# Mutating a nanobody against trigger factor

The starting design was a 116-residue nanobody set against a largely β-strand surface of trigger factor from Rhodobacterales, of which the target sequence may be a single domain. All complexes here were modelled, and all binding outcomes are predictions rather than measurements.

Target: MRVLTDFEGAWQFEREITHADGTVARARGMAQFTPDNDGLAYRETGEIDVNGQVLTFERAYQWQADLSVHFDDGRYFHAVPPNGGQATHFCDPDTYVVTYDFVGWPTWIAKWAVSGPKKDYVMQTRYSPVSA

Starting nanobody: EVQLVESGGGQVETGGSLRLSCQASGSTGGLYLTAWFRQRPGKEREFVATISRLGSTTTYGSSVKGRFTISRDNAKSTVYLQMNSLKPEDTAVYYCYALDHPFSSWGQGTQVTVSS

Here is the predicted structure of the unmutated complex.
């Protein structure tokens, strides 16, 4: 069972994005969870390989003590199940399903999939603690 | 799901200018990374330009540097590609790519044709 403080600190990640047309994009980088008010500010920086071109990016979320995840403008996004498993974010007409896998903790996986007539959009991110 | 729609393509003579737009709909997080790629006839997609979320960092492919300018208007969720001093070798389908929550997306493309 995960609690918010389990995530605090630095993580390295590897990410694979499979698009509907069969193309695959890969990213890697670093994510940081730092204390911010009553929760943790999530910030990631990384590189993504898009058709052979390396591009750099930065993304942010806010994680709260109840394991709810919000965009940086405060809007609710989804909640992380403390024991892992699925959470659903409805975006009419599609349903986005995120699956959290904590079995190999402190290595953990977040997988996003679109649930609808086409199920070809998948993003998987594997997080590992920063190694020495 | 974010959808990206390119516009502004068309036919123009050598030395002319065009401005492409990429507008996002269904965006949840505001396009954390946006890039233009192009595919010339018989070639693989090649990088054209990229812009960071805040617009502070831009990078260009060597064949377009000095002639093309990427910019963004975050209030409209739109990224632009100003193409000046166009050459016949710029003839291609131009694609927008963006990173947004939770996924990234490609646009469907807009044709640019530069006649000699």
């Amino acid at each position: 069972m995960r609690v918010l403080t389990d995530f605090e600190g630095a993580w390295q990640f590897e990410r694979e994005i499979t698009h509907a047309d069969g193309t695959v994009a890969r990213a890697r980088g670093m994510a940081q969870f730092t204390p911010d008010n009553d929760g943790l500010a999530y910030r990631e920086t990384g590189e993504i390989d898009v058709n052979g071109q390396v591009l750099t990016f930065e993304r942010a979320y806010q994680w709260q003590a109840d394991l709810s995840v919000h965009f940086d403008d405060g809007r609710y996004f989804h909640a992380v199940p403390p024991n892992g498993g699925q959470a659903t974010h409805f975006c009419d007409p599609d349903t986005y399903v995120v699956t959290y896998d904590f079995v190999g903790w402190p290595t953990w996986i977040a997988k996003w999939a679109v649930s609808g007539p086409k199920k070809d959009y998948v993003m998987q991110t594997r997080y590992s603690p920063v190694s020495a | 799901e974010v959808q990206l729609v390119e516009s502004g393509g068309g036919q123009v003579e050598t030395g002319g200018s065009l401005r492409l737009s990429c507008q996002a709909s269904g965006s949840t997080g505001g396009l954390y990374l946006t890039a233009w790629f192009r595919q010339r006839p018989g070639k693989e997609r090649e990088f054209v330009a990229t812009i960071s979320r805040l617009g502070s960092t831009t990078t260009y492919g060597s064949s377009v540097k000095g002639r093309f300018t990427i910019s963004r208007d975050n209030a409209k969720s739109t990224v632009y590609l100003q193409m000046n001093s166009l050459k016949p070798e710029d003839t291609a389908v131009y694609y927008c790519y963006a990173l947004d929550h939770p996924f990234s997306s490609w646009g469907q493309g807009t044709q640019v044709t530069v006649s000699s």

Numbering runs sequentially along each chain, not by an antibody scheme. The binder's Leu33, Phe37, Phe47, Thr50, Tyr97, Leu99 and Trp106 covered a hydrophobic patch around target Val50, Leu55 and Phe57. In CDR3, His101 hydrogen-bonded to target Tyr61, while Pro102 and Phe103 rested on target Trp112 and Met123, respectively. Binder Tyr32 lay against target Arg59, and binder Arg53 formed a salt bridge with target Asp72. Each mutant was compared with its parent, the best design up to that point.

## 1. P102G

The P102G form was predicted to grip the target about as tightly as the parent. Glycine gave up proline's packing on target Trp112, but the neighbouring His101 backbone gained hydrogen bonds to target Arg59 and Tyr61, perhaps in compensation. The parent was kept.

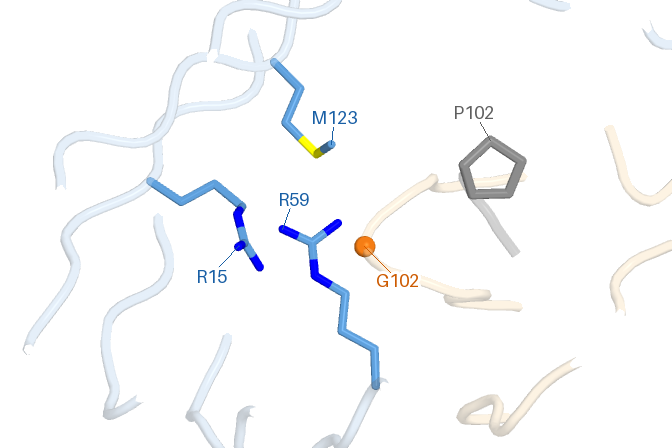
P102G near target Arg15, Arg59 and Met123 (blue), with the old binder laid onto the new pose, the old residue gray and the new orange. Here and below, any dashes link polar atoms that lie close in one sampled model; only those that persist from model to model count as bonds in the text.

## 2. P102D

The P102D substitution reduced predicted affinity and was dropped. Aspartate also lost target Trp112 and only grazed target Tyr96. Since glycine was tolerated, the likely cost was placing a carboxylate in largely nonpolar surroundings.

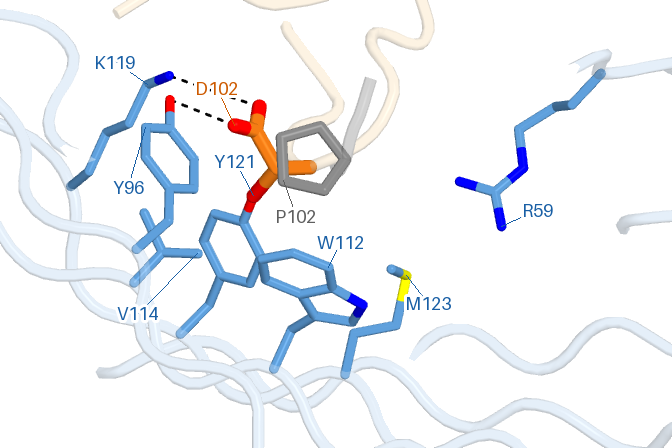
P102D among target Tyr96, Trp112, Val114, Tyr121 and Met123.

## 3. L33W

With L33W in CDR1, computed binding went down. Leucine had packed on target Leu55 and Phe57. Tryptophan kept the former and hydrogen-bonded to the target's Thr56 backbone, but lost Phe57. The rigid indole may fit this patch less well than an aliphatic side chain, and leucine stayed.

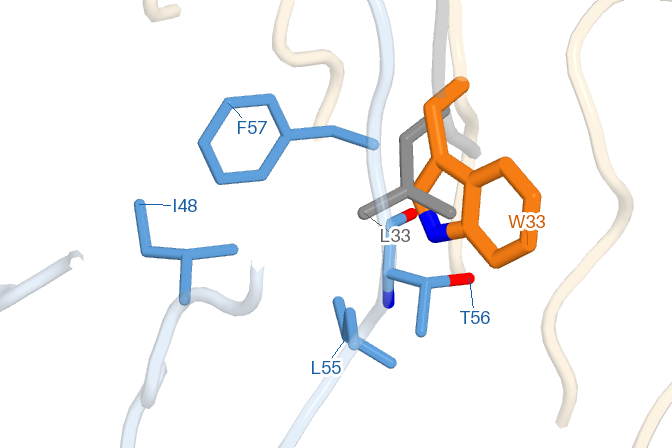
L33W beside target Ile48, Leu55, Thr56 and Phe57.

## 4. T50L/F103H/S104D

The T50L/F103H/S104D form held the target less tightly in the model and was set aside. In a shifted pose, binder Leu50 only brushed target Leu55, position 103 moved from target Met123 to Tyr121, and binder Asp104 hydrogen-bonded to target His19. Packing on target Phe71 was lost elsewhere. No single mutation can be blamed.

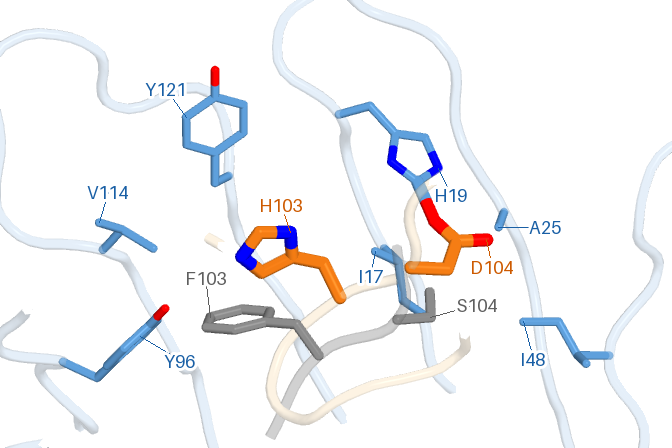
F103H and S104D near target Ile17, His19 and Tyr121.

## 5. R53Y

The R53Y substitution in CDR2 was about neutral for predicted affinity. It removed the salt bridge to target Asp72, but the pose shifted, and binder His101 traded target Phe71 for Phe77 and a hydrogen bond to Trp112. Such gains may have offset the lost ion pair. Arginine was retained.

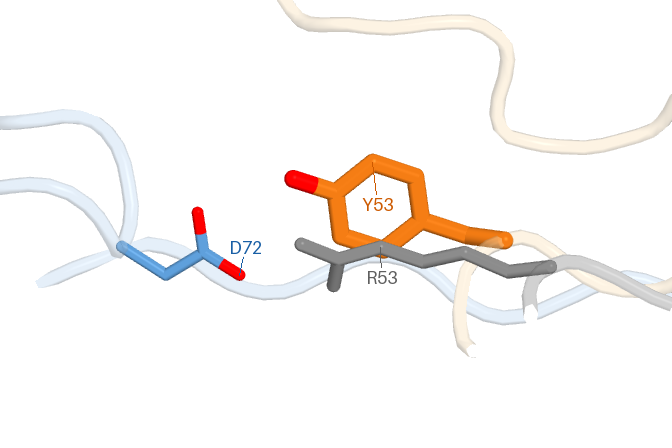
R53Y beside target Asp72.

## 6. Y32S/L54F/P102G

With Y32S/L54F/P102G, modelled binding was flat and the parent stood. Position 32 exchanged packing on target Arg59 for a hydrogen bond to the target's Glu58 backbone. Neither side chain at binder position 54 made a steady contact, and glycine at 102 again gave up target Trp112 as its neighbour gained backbone hydrogen bonds.

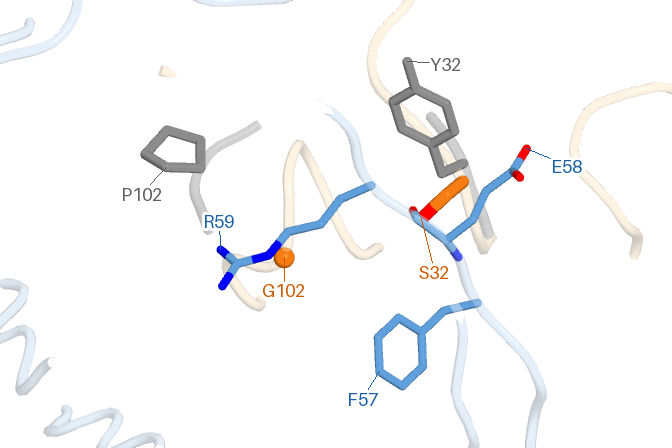
P102G and Y32S with target Phe57, Glu58 and Arg59, the old binder laid onto the new pose.

## 7. L31I/H101F/F103G

The L31I/H101F/F103G form was predicted to grip less tightly and was not kept. Binder Phe101 lost histidine's hydrogen bond but packed broadly, reaching target Phe77, Trp112 and Met123. Binder Gly103 replaced ring packing on that methionine with a backbone hydrogen bond to target Tyr121, while position 31 still lacked a steady contact. These contacts do not readily explain the decline.

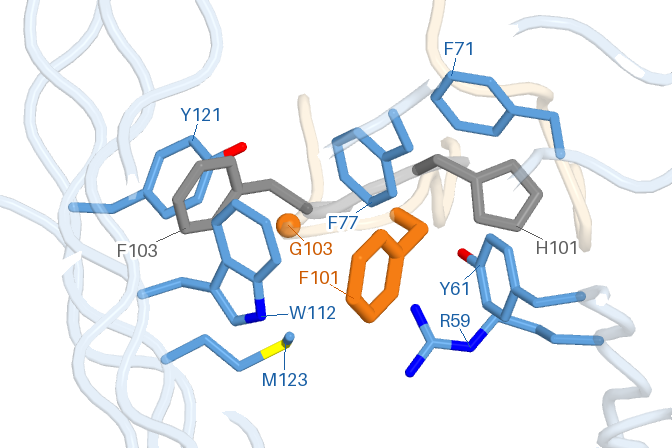
H101F and F103G among target Tyr61, Phe77, Trp112, Tyr121 and Met123.

## 8. Y32S/S52T/F103D

Together, the Y32S/S52T/F103D substitutions enhanced predicted affinity, and this mutant became the parent. The pose shifted, with binder Ser32 making a backbone-to-backbone hydrogen bond to target Glu58. Where serine had made no steady contact, binder Thr52 packed on target Thr56 and Glu58 and hydrogen-bonded to the latter. Binder Asp103 left target Met123 and only skimmed Lys119 and Tyr121. Closer engagement of the Glu58 strand is a plausible explanation, though this comparison cannot divide the credit.

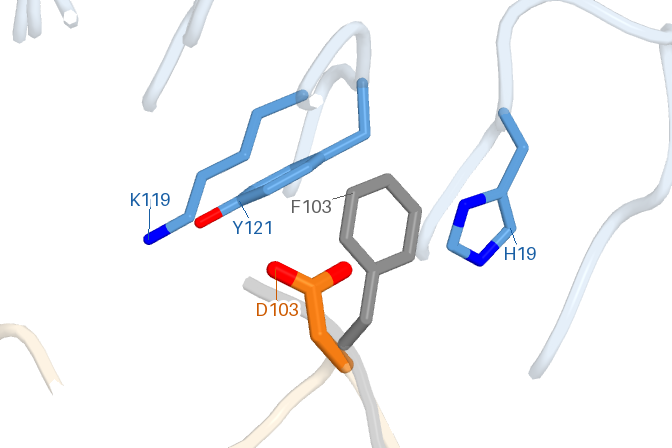
F103D near target His19, Lys119 and Tyr121, with the old binder laid onto the new pose.

## 9. S32Y

With the reversion S32Y, computed binding fell relative to the new parent. Tyrosine packed on target Glu58 and Arg59, but the backbone pairing disappeared, as did binder Arg53's packing on that glutamate. This isolated position 32: serine was preferable to tyrosine in this background, and it stayed.

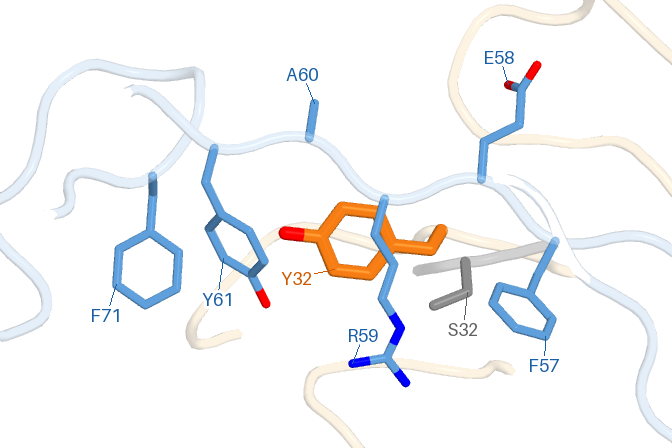
S32Y against target Phe57, Glu58 and Arg59.

## 10. H101F

The H101F form was predicted to grip more tightly and was carried forward. In the parent's pose, histidine had hydrogen-bonded to target Arg15 and packed on Arg15, Phe57 and Arg59. Phenylalanine kept that packing and added target Ile17, Ile48 and Met123, so nonpolar burial apparently outweighed the hydrogen bond. The same mutation had been part of an unfavorable combination in mutant 7, on a different parent.

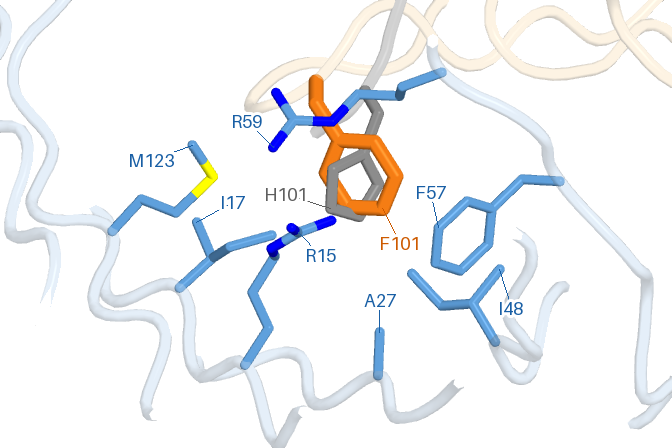
H101F among target Arg15, Ile17, Ile48, Phe57, Arg59 and Met123.

## 11. G30F

The G30F substitution in CDR1 lowered expected affinity and was discarded. Glycine had no steady target contact, whereas phenylalanine packed on target Asp73. A ring is a poor partner for a carboxylate, and the loop may also have needed glycine's conformational freedom.

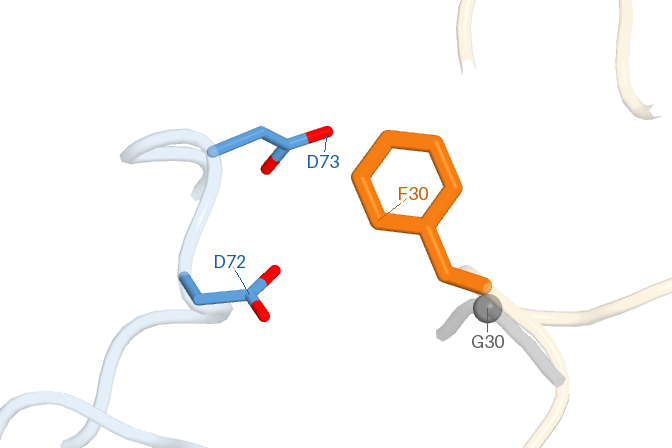
G30F beside target Asp72 and Asp73.

## 12. S32F

With S32F, predicted binding dropped far below the parent's, so serine remained. Phenylalanine kept the backbone pairing with target Glu58 and packed on Glu58 and Arg59, but lost serine's additional hydrogen bond. Binder Arg53 also came off target Glu58, and binder Phe101 off target Arg59. As with tyrosine, an aromatic ring here seemed to disturb its neighbours, though the contacts hardly account for so large a loss.

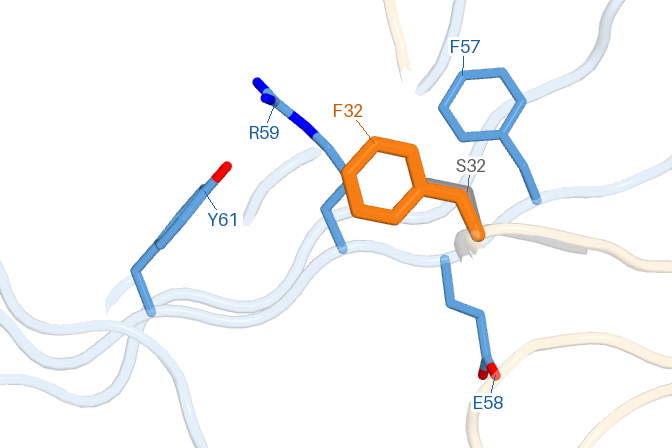
S32F against target Phe57, Glu58, Arg59 and Tyr61.

## 13. P102G

The P102G form of this parent gripped more tightly in the model and replaced it. Proline had packed on target Ile17, Tyr121 and Met123, whereas glycine made a backbone hydrogen bond to Tyr121. In CDR1, Gly26 and Thr28 gained hydrogen bonds to target Lys119 and Tyr96, respectively. A mutation that was neutral in the starting design now helped, perhaps because a freer backbone let the remodelled CDR3 settle.

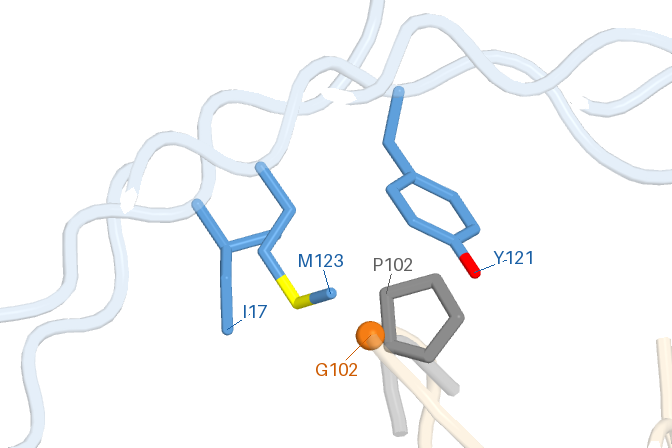
P102G near target Ile17, Tyr121 and Met123.

## 14. D103Q

The D103Q substitution left predicted affinity essentially unchanged and was not adopted. Aspartate had packed on target Tyr121, while glutamine made only glancing contact with target Lys118, Lys119 and Tyr121. Despite the nearby lysines, a negative charge appeared unnecessary.

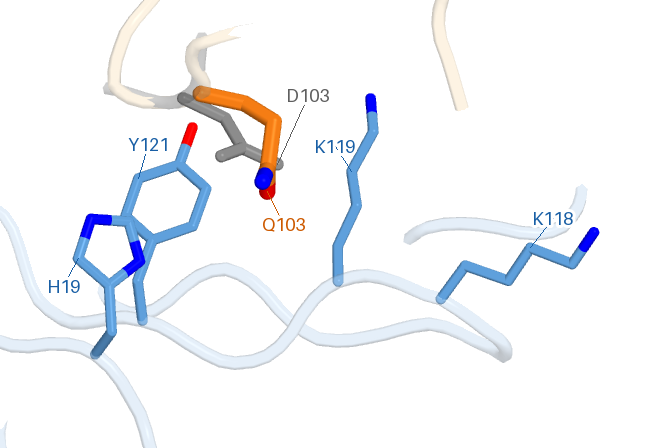
D103Q near target His19, Lys118, Lys119 and Tyr121.

## 15. S32I

With S32I, computed binding stayed level, and serine was kept. Isoleucine preserved the backbone pairing with target Glu58 and packed along target Phe57 to Arg59. Binder Arg53 lost its packing on the glutamate here too, so that loss alone is unlikely to explain the aromatic mutants. Shape may matter more, since β-branched residues suit an extended backbone.

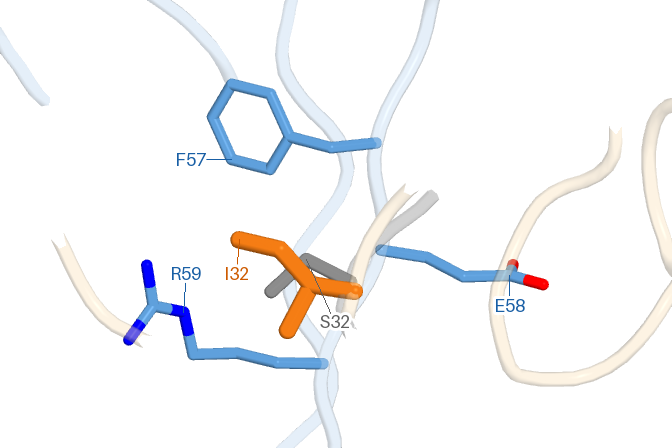
S32I against target Phe57, Glu58 and Arg59.

## 16. T50L

The T50L form was expected to hold the target about as tightly as the parent, which stayed. Both side chains packed on target Leu55. Binder Tyr97 gained contact with that leucine, while framework Phe37 and Arg45 lost interactions with target Asn51. The extra hydrophobic bulk brought no evident net benefit.

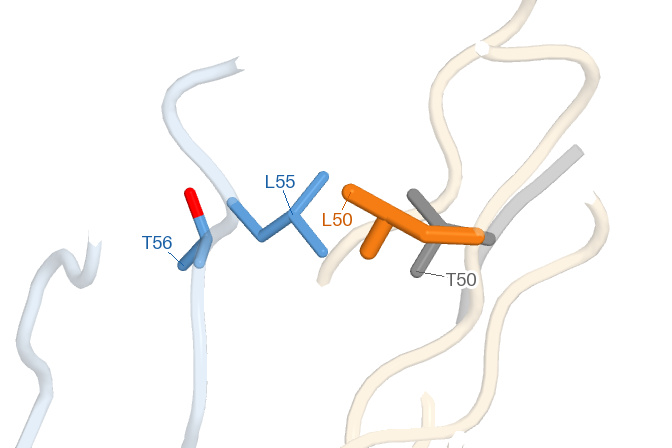
T50L beside target Leu55 and Thr56.

## 17. L33I/R53F/Y97W

The L33I/R53F/Y97W substitutions reduced predicted affinity and were rejected. Binder Ile33 kept leucine's partners, and binder Trp97 extended from target Val50 to Ile48 and Leu55. Binder Phe53 lay against target Glu58 and Asp72 without the salt bridge, and binder Thr28 lost its hydrogen bond to target Tyr96. Because R53Y had been tolerated earlier, the missing salt bridge cannot simply be assumed responsible.

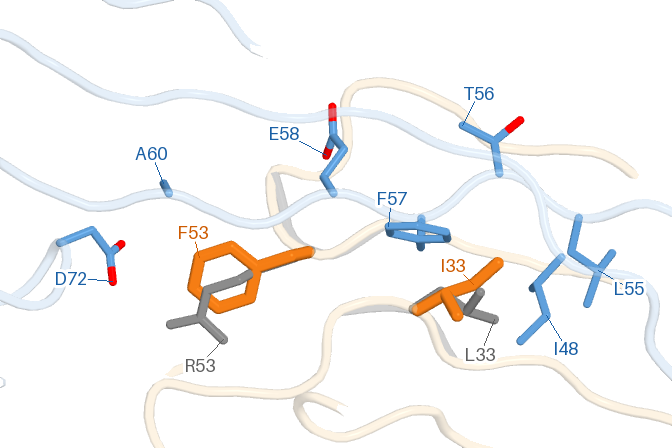
L33I and R53F with target Leu55, Thr56, Phe57, Glu58 and Asp72.

## The final design and what the target wants

The best design was mutant 13, carrying Y32S/S52T/H101F/P102G/F103D. Its predicted binding was far better than the starting design's, and its interface was modelled with confidence.

Final nanobody: EVQLVESGGGQVETGGSLRLSCQASGSTGGLSLTAWFRQRPGKEREFVATITRLGSTTTYGSSVKGRFTISRDNAKSTVYLQMNSLKPEDTAVYYCYALDFGDSSWGQGTQVTVSS

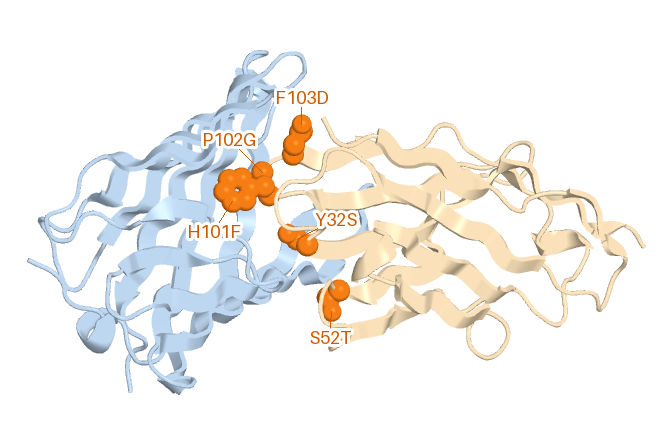
The final complex, with the target pale blue, the binder pale orange and side chains that differ from the start as orange spheres.

The predictions favor a binder that covers target Val50, Leu55 and Phe57 with hydrophobic side chains, here Leu33, Leu99 and the framework aromatics. They also favor hydrogen bonding around target Glu58, supplied by the binder's Thr52, Ser56 and the backbones of Ser32 and Leu54. Position 32 accepted either serine or isoleucine.

In CDR3, they favor phenylalanine at 101 followed by glycine. That ring ended up among target Phe77, Tyr96, Trp112, Val114, Tyr121 and Met123. Binder positions 50 and 103 were more permissive, taking threonine or leucine and aspartate or glutamine, respectively.

The models argue against aromatic rings at binder position 32 once it pairs with the target strand, and against phenylalanine at 30, tryptophan at 33 and aspartate at 102. These preferences can depend on the background: glycine at 102 improved predicted binding only after the pose and its neighbours had changed.